Designing a minibinder against a Streptomyces DUF4032 protein

A tryptophan on one of the target's helices, with an arginine beside it and glutamates nearby, is the most distinctive residue of this site. The target is a DUF4032 domain-containing protein from Streptomyces, and the binder is a 67-residue protein of three helices. All structures and outcomes here are computed, and none comes from an assay.

Target sequence: MATQDDHAPGDRHGARTEVLAHRWVREIFRPTVRAARDHVPARMDAAELYHELLEHRWYLSERAQHDIGLDAAVEDYVRKTAAADDTCT

Starting binder: SLSPEEIEKELVDYARAKGVSEKEIERRVKKFRKFVGKFSKSPEKLGGLVRKSALDFFYLQVALINQ

This is the structural model for those sequences.
Amino acid sequence: MATQDDHAPGDRHGARTEVLAHRWVREIFRPTVRAARDHVPARMDAAELYHELLEHRWYLSERAQHDIGLDAAVEDYVRKTAAADDTCT
Amino acid sequence: SLSPEEIEKELVDYARAKGVSEKEIERRVKKFRKFVGKFSKSPEKLGGLVRKSALDFFYLQVALINQ
Repeated sequence: MATQDDHAPGDRHGARTEVLAHRWVREIFRPTVRAARDHVPARMDAAELYHELLEHRWYLSERAQHDIGLDAAVEDYVRKTAAADDTCT
Repeated sequence: SLSPEEIEKELVDYARAKGVSEKEIERRVKKFRKFVGKFSKSPEKLGGLVRKSALDFFYLQVALINQ
């Protein structure tokens, strides 16, 4: 059942992709943005915030010489953003 | 285990199927390639991160097209 639409490009390909993208949005994208959004100035575009978090993950991972993971990247991003906020006050 | 090139093809195929113009598809592909290209000099041990990031970019594009 779960694999029946994997082979149908053009006809059902979009439906399978949308299921996977929707799950990704619910399980990864929204929690990730939410974790960072509550601790940063009102950035209106969630997609831009997610891209910033991906770039931050890359930055940290290059320094660490291994993939530190998205959760660690978000935690570090929030910490540094909160610290910058305090300094500017 | 899709390569960034295979993910790019999936993005093009999906966008085309949803009626996105060829000009807009080309624009999104250029952005995808710029994103992947940022990491072209990364150590090989980060190759898995390249693929994961490319997939995230793809899913985000799918979500945006469906808005």

Binder helix 3 runs across the site, with Leu46, Leu49 and Val50 around that tryptophan, target Trp58, and Asp56, Tyr59 and Leu60 around target Trp24. From helix 1, Tyr14 and Lys18 reach target Glu18. This design is the first lead, and each variant is made from the current lead.

The first variant changes Phe39 to Gln, Phe58 to Tyr and Leu60 to Ile, and is predicted to perform worse than the current lead. Gln39, in the loop before helix 3, still meets target Trp58, and Tyr58 still meets target Thr17. The beta-branched Ile60 trades target Ala47 for Tyr50 and His51, while binder Ser53 loses its hydrogen bond to target Trp58. Any of the substitutions could be responsible.

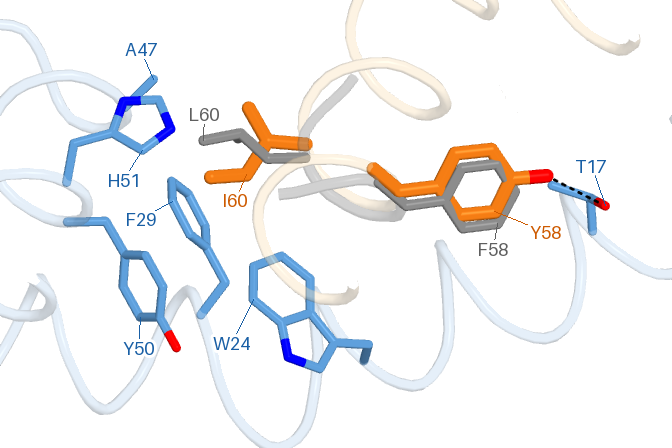
Leu60 to Ile and Phe58 to Tyr, with old side chains gray, new ones orange, and target residues including Thr17, Trp24 and Phe29 blue. Throughout, dashed lines are the polar contacts of just the one model drawn; the discussion ignores those that don't recur across predictions.

Computationally, the binder carrying Ser42 to Gly, Leu49 to Tyr and Leu60 to Asn binds far less favorably than the current lead. It cannot be placed reliably, so only the old contacts offer clues. Glycine cannot supply the loop serine's side-chain hydrogen bond to target Glu62, and polar asparagine probably suits target Trp24, Phe29 and Ala47 less well than leucine.

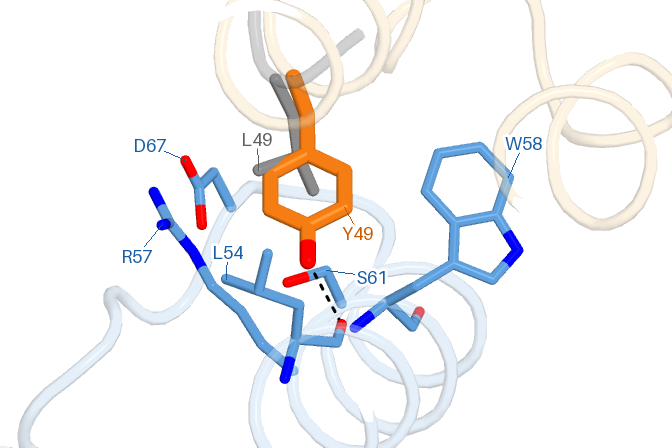
Leu49 to Tyr, beside target Arg57, Trp58 and Asp67.

Changing Leu46 to Ala and Tyr59 to Phe is expected to impair binding severely. Leu46 spans target Trp58, Ser61, Glu62 and His66, whereas alanine reaches only Trp58. Phe59 keeps the tyrosine's contacts with target Leu20, Ala21 and Trp24, making the smaller residue at 46 the likelier cause. Binder Ser53 also loses its hydrogen bond, and Asp56 its packing against target Tyr50.

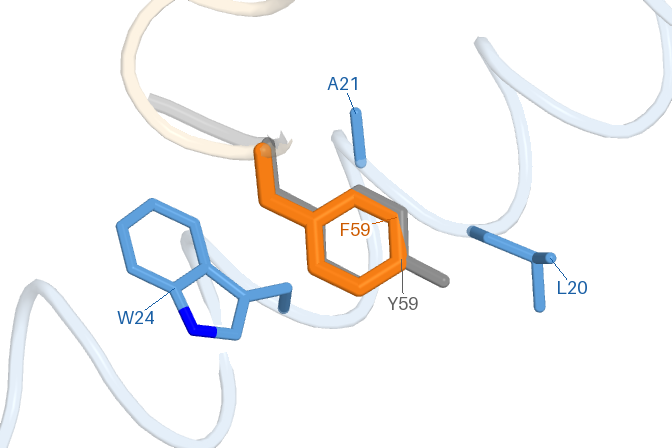
Tyr59 to Phe, beside target Leu20, Ala21 and Trp24.

Once Glu10 to Ala and Val62 to Ala are made, the modelled interaction is undermined. Glu10, on helix 1, has only a glancing contact with target His13 to lose. Val62, late in helix 3, rests against target Thr17, Glu18 and Ala21, and alanine seems too short to fill that space. Hydrogen bonds from binder Ser42 and Ser53 also disappear.

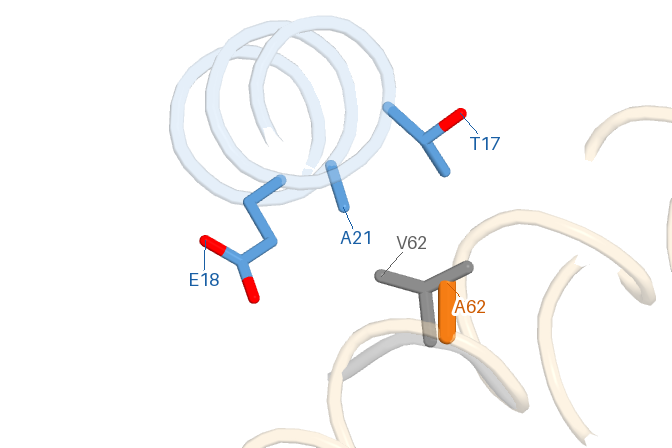
Val62 to Ala, beside target Thr17, Glu18 and Ala21.

Introduced together, Tyr14 to Trp, Lys18 to His and Leu60 to Gln give a predicted affinity that is badly compromised. Target Glu18 loses its hydrogen bond from the tyrosine, and its salt bridge with the lysine becomes a hydrogen bond to histidine. Gln60 gains a hydrogen bond to target His51 but leaves Phe29 and Ala47, plausibly a poor exchange for nonpolar packing.

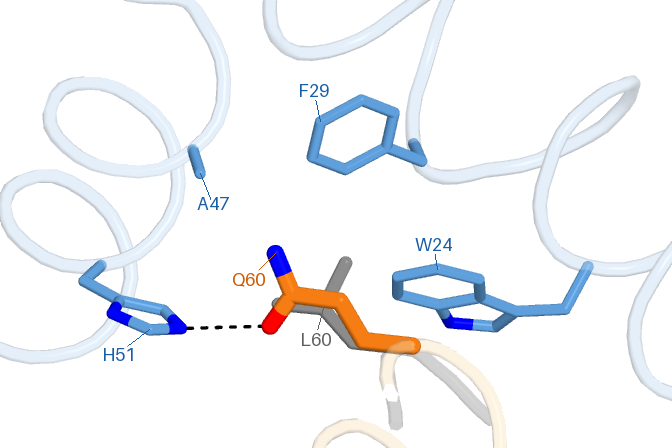
Leu60 to Gln, among target Trp24, Phe29, Ala47 and His51.

The form with Tyr14 to Lys, Phe39 to Pro and Asn66 to Arg is predicted to perform far worse than the current lead. No dependable binding arrangement emerges. The substitutions remove aromatic rings from target Thr17 and Trp58, and proline may distort the binder's loop. Adding positive charges at positions that face target Glu18 evidently does not compensate.

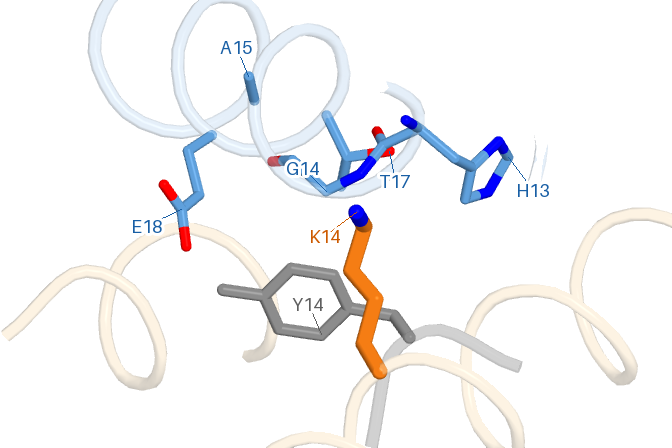
Tyr14 to Lys, overlaid on the current lead's pose near target Gly14, Thr17 and Glu18.

In the calculations, the binder carrying Phe39 to Val, Leu49 to Arg and Asn66 to Tyr binds much less favorably. Val39 only grazes target Trp58, and binder Ser42, Leu46 and Val50 no longer lie against that ring. Arg49 stays on it but leaves target Arg57 and Asp67, perhaps repelled by the former. Tyr66 touches target Glu18 without the asparagine's hydrogen bond. Uncovering the tryptophan may explain much of the loss.

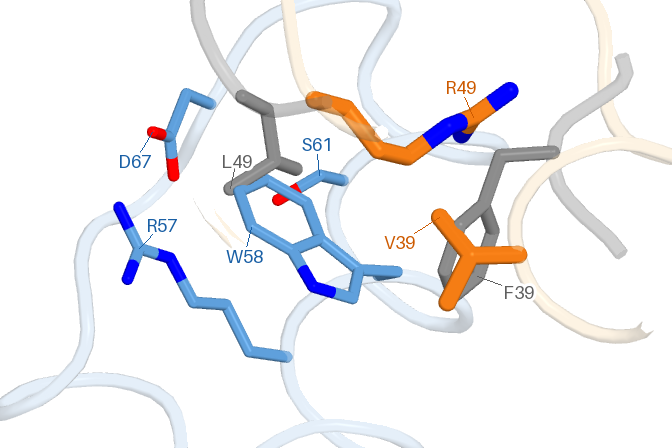
Leu49 to Arg and Phe39 to Val, around target Arg57, Trp58 and Asp67.

Pairing Tyr59 to Phe with Leu60 to His is predicted to impair binding. Both positions keep their neighbors around target Trp24, and only the packing of binder Asp56 against target Tyr50 is lost. The contacts explain little here, though burying a polar histidine in place of leucine could carry a cost.

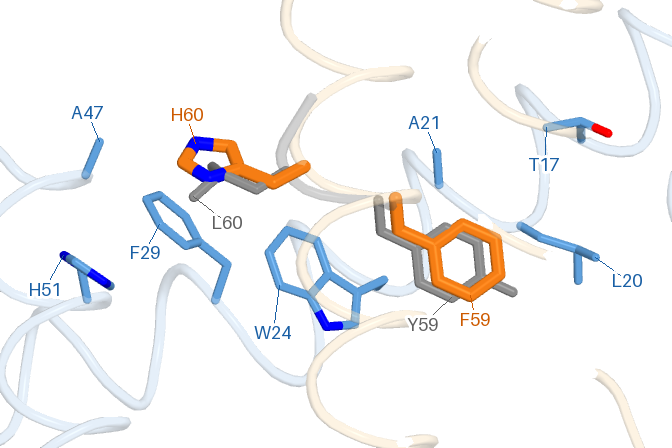
Leu60 to His and Tyr59 to Phe, around target Ala21, Trp24 and Phe29.

With Tyr14 to Ala and Val50 to Ile in place, the computed interaction is greatly weakened. Alanine gives up the tyrosine's hold on target Gly14, Thr17 and Glu18, hydrogen bond included, whereas Ile50 still meets target Trp58. The missing ring is the likelier cause, since a glycine leaves an open patch on a helix that a flat side chain can cover.

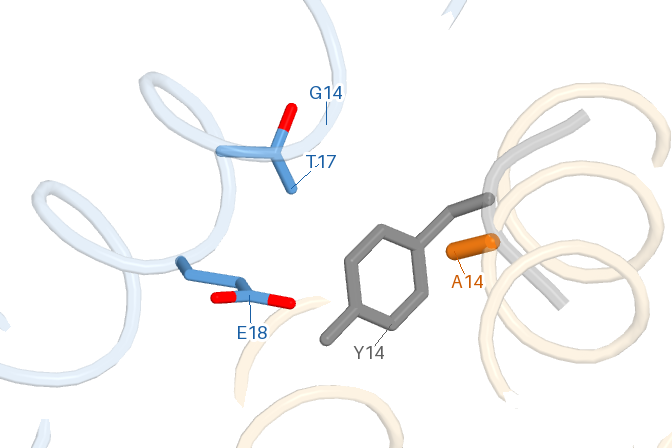
Tyr14 to Ala, opposite target Gly14, Thr17 and Glu18.

Together, Glu10 to Tyr, Phe39 to Tyr and Leu49 to Ile give a lower predicted affinity. Tyr10 finds no lasting partner, while Tyr39 keeps target Trp58 and adds Glu55. Ile49 loses target Arg57, and binder Ser53 loses its hydrogen bond. These mixed changes point to no clear cause.

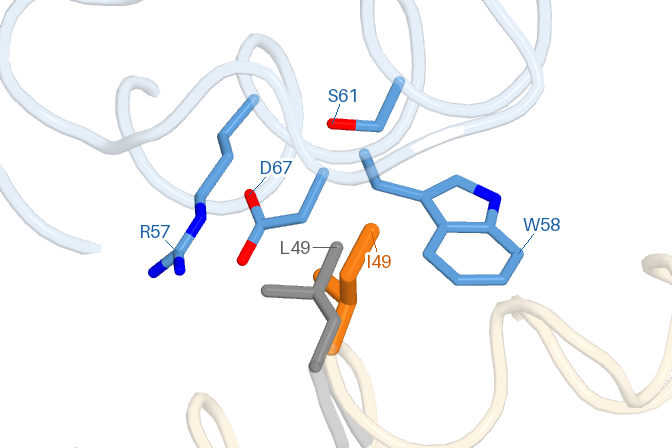
Leu49 to Ile, beside target Arg57, Trp58 and Asp67.

The form with Ala17 to Tyr and Tyr59 to Leu is predicted to perform better than the current lead. Ala17, on helix 1, has no stable contact, but tyrosine reaches target Gly10, Asp11 and Gly14. Leu59 lets go of target Leu20 while staying against Ala21 and Trp24. The added surface on helix 1 plausibly supplies the gain, though neither substitution is tested alone. Both are carried forward in the new lead.

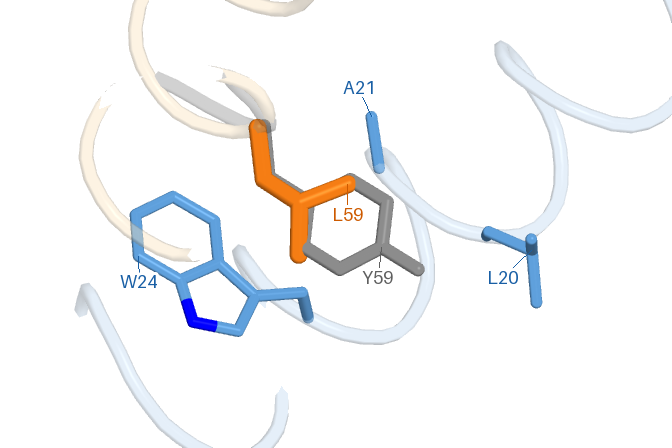
Tyr59 to Leu, beside target Leu20, Ala21 and Trp24.

Computationally, the binder carrying Pro4 to Val, Phe39 to Met and Leu49 to Val binds more favorably than the current lead. Position 4, early in helix 1, stays out of the interface. Flexible Met39 takes over the contact with target Trp58, and Val49 keeps target Trp58 and Asp67 while leaving Arg57. None gains a partner, so the contacts do not explain the improvement. This variant becomes the current lead.

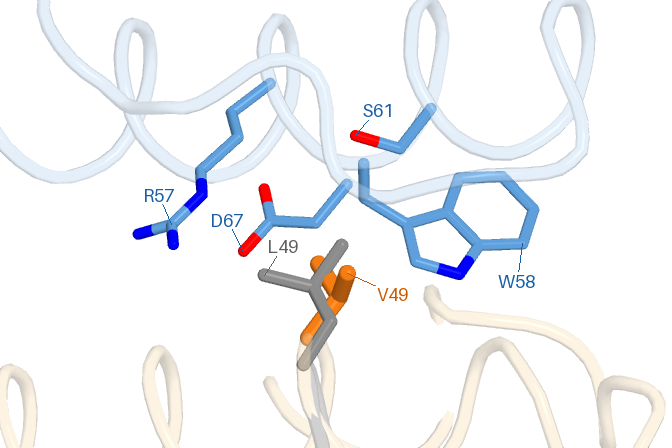
Leu49 to Val, beside target Arg57, Trp58 and Asp67.

Changing Val49 to Lys, Asp56 to Ile and Leu59 to Glu is expected to impair binding severely. The variant's position on the target is uncertain. Isoleucine cannot make the aspartate's hydrogen bonds to target Trp24 and Tyr50, and the other substitutions put charges where nonpolar side chains meet the target's tryptophans. Each could contribute.

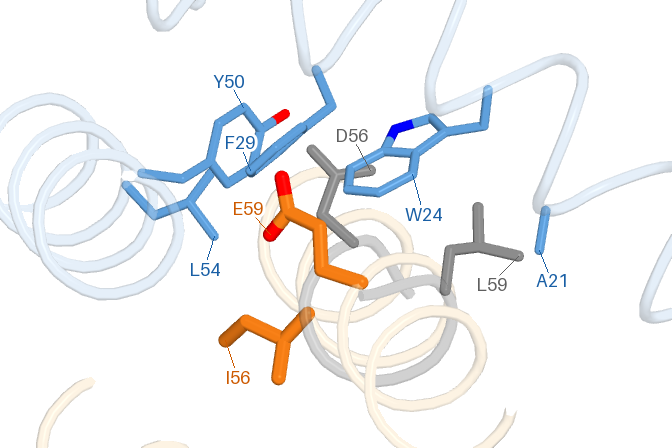
Asp56 to Ile and Leu59 to Glu, overlaid on the current lead's pose near target Ala21, Trp24 and Tyr50.

Once Phe35 to Glu and Leu46 to Ile are made, the modelled interaction is weakened. Phe35, on helix 2, leans against target Leu54, whereas glutamate meets His51 instead. Binder Asp56 also loses touch with that leucine. Since Ile46 retains target Ser61, Glu62, Gln65 and His66, lost nonpolar cover over target Leu54 is the more apparent explanation.

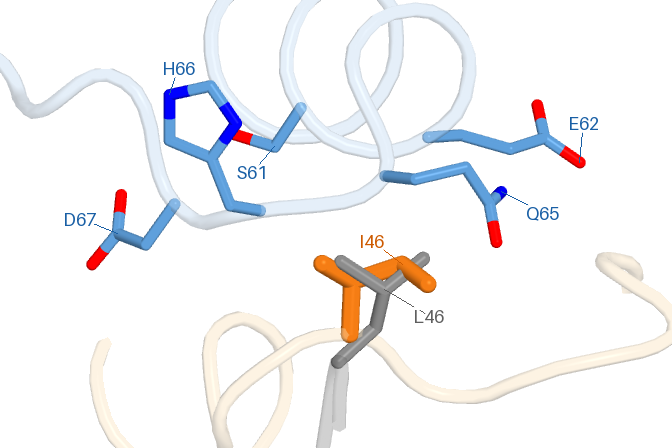
Leu46 to Ile, among target Ser61, Glu62, Gln65 and His66.

Introduced into the binder, Glu10 to Thr, Ser53 to Thr and Leu60 to His give a sharply reduced predicted affinity. There is no trustworthy model of this complex. In the current lead, Glu10 hydrogen-bonds to target His13, Ser53 brushes target Leu54, and Leu60 nestles among target Trp24, Phe29, Ala47 and His51. A polar residue at 60 is again suspect, although the threonines may add to the damage.

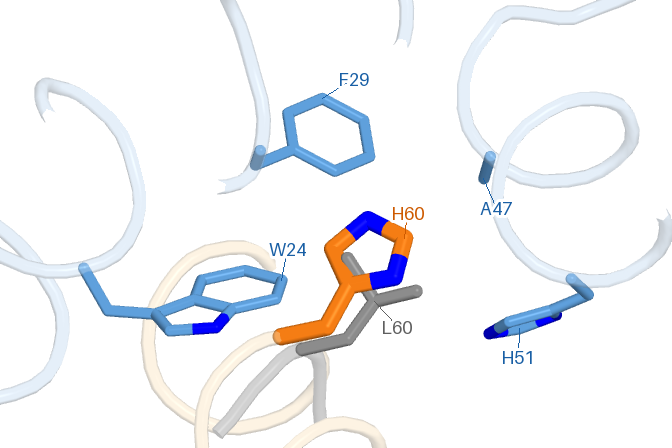
Leu60 to His, with target Trp24, Phe29, Ala47 and His51.

The form with Met39 to Leu, Lys45 to Ala and Val49 to Leu is predicted to perform worse than the current lead. Leu39 keeps target Trp58, and Leu49 regains target Arg57. At the start of helix 3, Ala45 loses the lysine's hydrogen bond to target Gln65 and scarcely reaches it. That loss may matter, as may replacing residues that arrived with the previous gain.

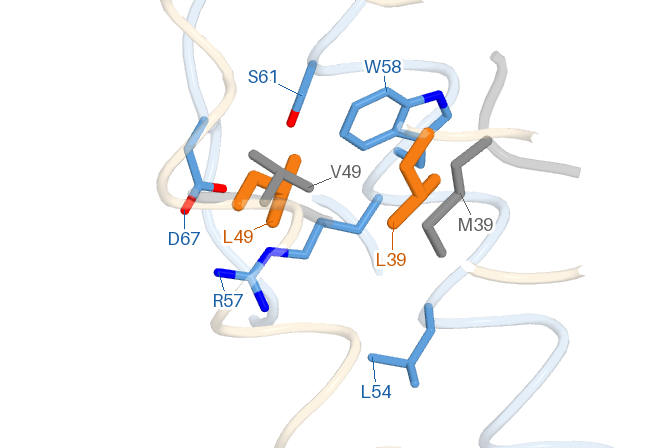
Val49 to Leu and Met39 to Leu, around target Arg57, Trp58 and Asp67.

In the calculations, the binder carrying Phe35 to Trp, Leu46 to Ala and Val62 to Phe binds far less favorably. Its placement is too uncertain to read new contacts. Larger rings may crowd target Leu54 from position 35 and target Thr17 and Ala21 from position 62, while alanine at 46 again accompanies a large loss.

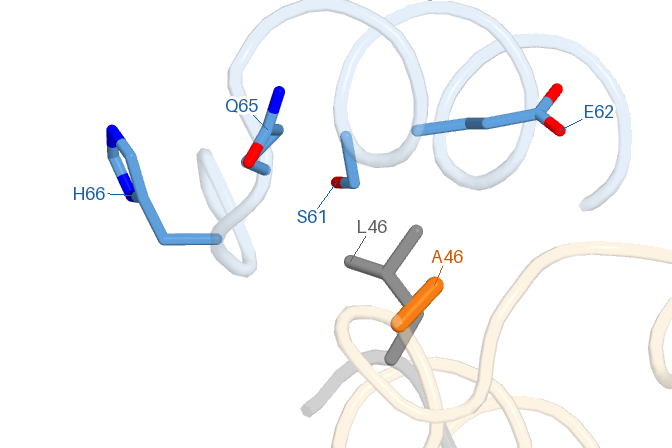
Leu46 to Ala, with target Ser61, Glu62, Gln65 and His66.

Combining Tyr14 to Thr, Lys45 to Ser and Phe58 to Tyr is expected to impair binding greatly. Thr14 merely skims target His13 and loses the tyrosine's contacts, and neighboring binder Tyr17 slips off target Asp11. Ser45 lacks the hydrogen bond to target Gln65, while Tyr58 stays on target Thr17. The result fits the other replacements of Tyr14, though position 45 may share the blame.

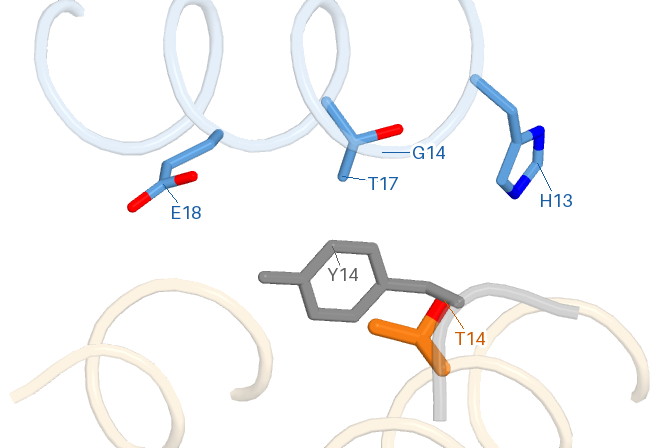
Tyr14 to Thr, opposite target His13, Gly14, Thr17 and Glu18.

The best design overall carries Pro4 to Val, Ala17 to Tyr, Phe39 to Met, Leu49 to Val and Tyr59 to Leu. It is predicted to bind better than the starting design, and its interface is modelled with confidence.

Final binder: SLSVEEIEKELVDYARYKGVSEKEIERRVKKFRKFVGKMSKSPEKLGGVVRKSALDFFLLQVALINQ

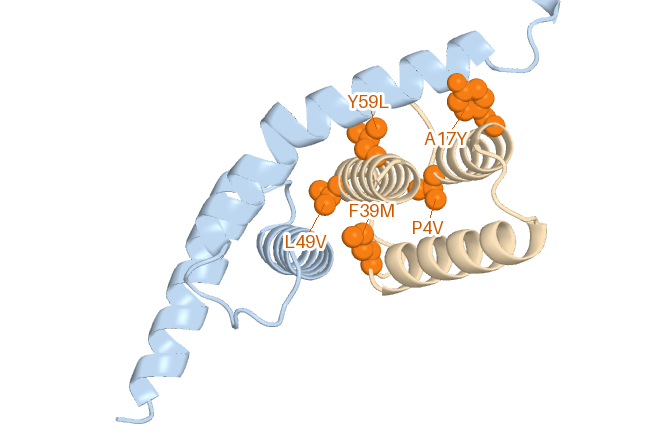
The final complex, with the target pale blue, the binder pale orange and side chains that differ from the start as orange spheres.

Because every variant combines substitutions, the preferences of single positions are inferences. On binder helix 1, the predictions favor tyrosines at 14 and 17 over target Gly14, with Tyr14 and Lys18 engaging target Glu18. In the middle of the site, they favor Leu59 and Leu60 against target Trp24, Asp56 hydrogen-bonded to target Trp24 and Tyr50, and Phe35 on target Leu54. Around target Trp58, they favor moderately sized nonpolar side chains, namely Met39, Val49 and Val50, with Leu46 covering the adjacent surface and Lys45 reaching target Gln65.

The predictions argue against replacing binder Tyr14, shrinking Leu46 to alanine, putting a polar residue at 60 or a positive charge at 49, and making Val62 much smaller or larger. They favor a binder that keeps both target tryptophans covered by nonpolar side chains and places polar groups where the target offers them a partner.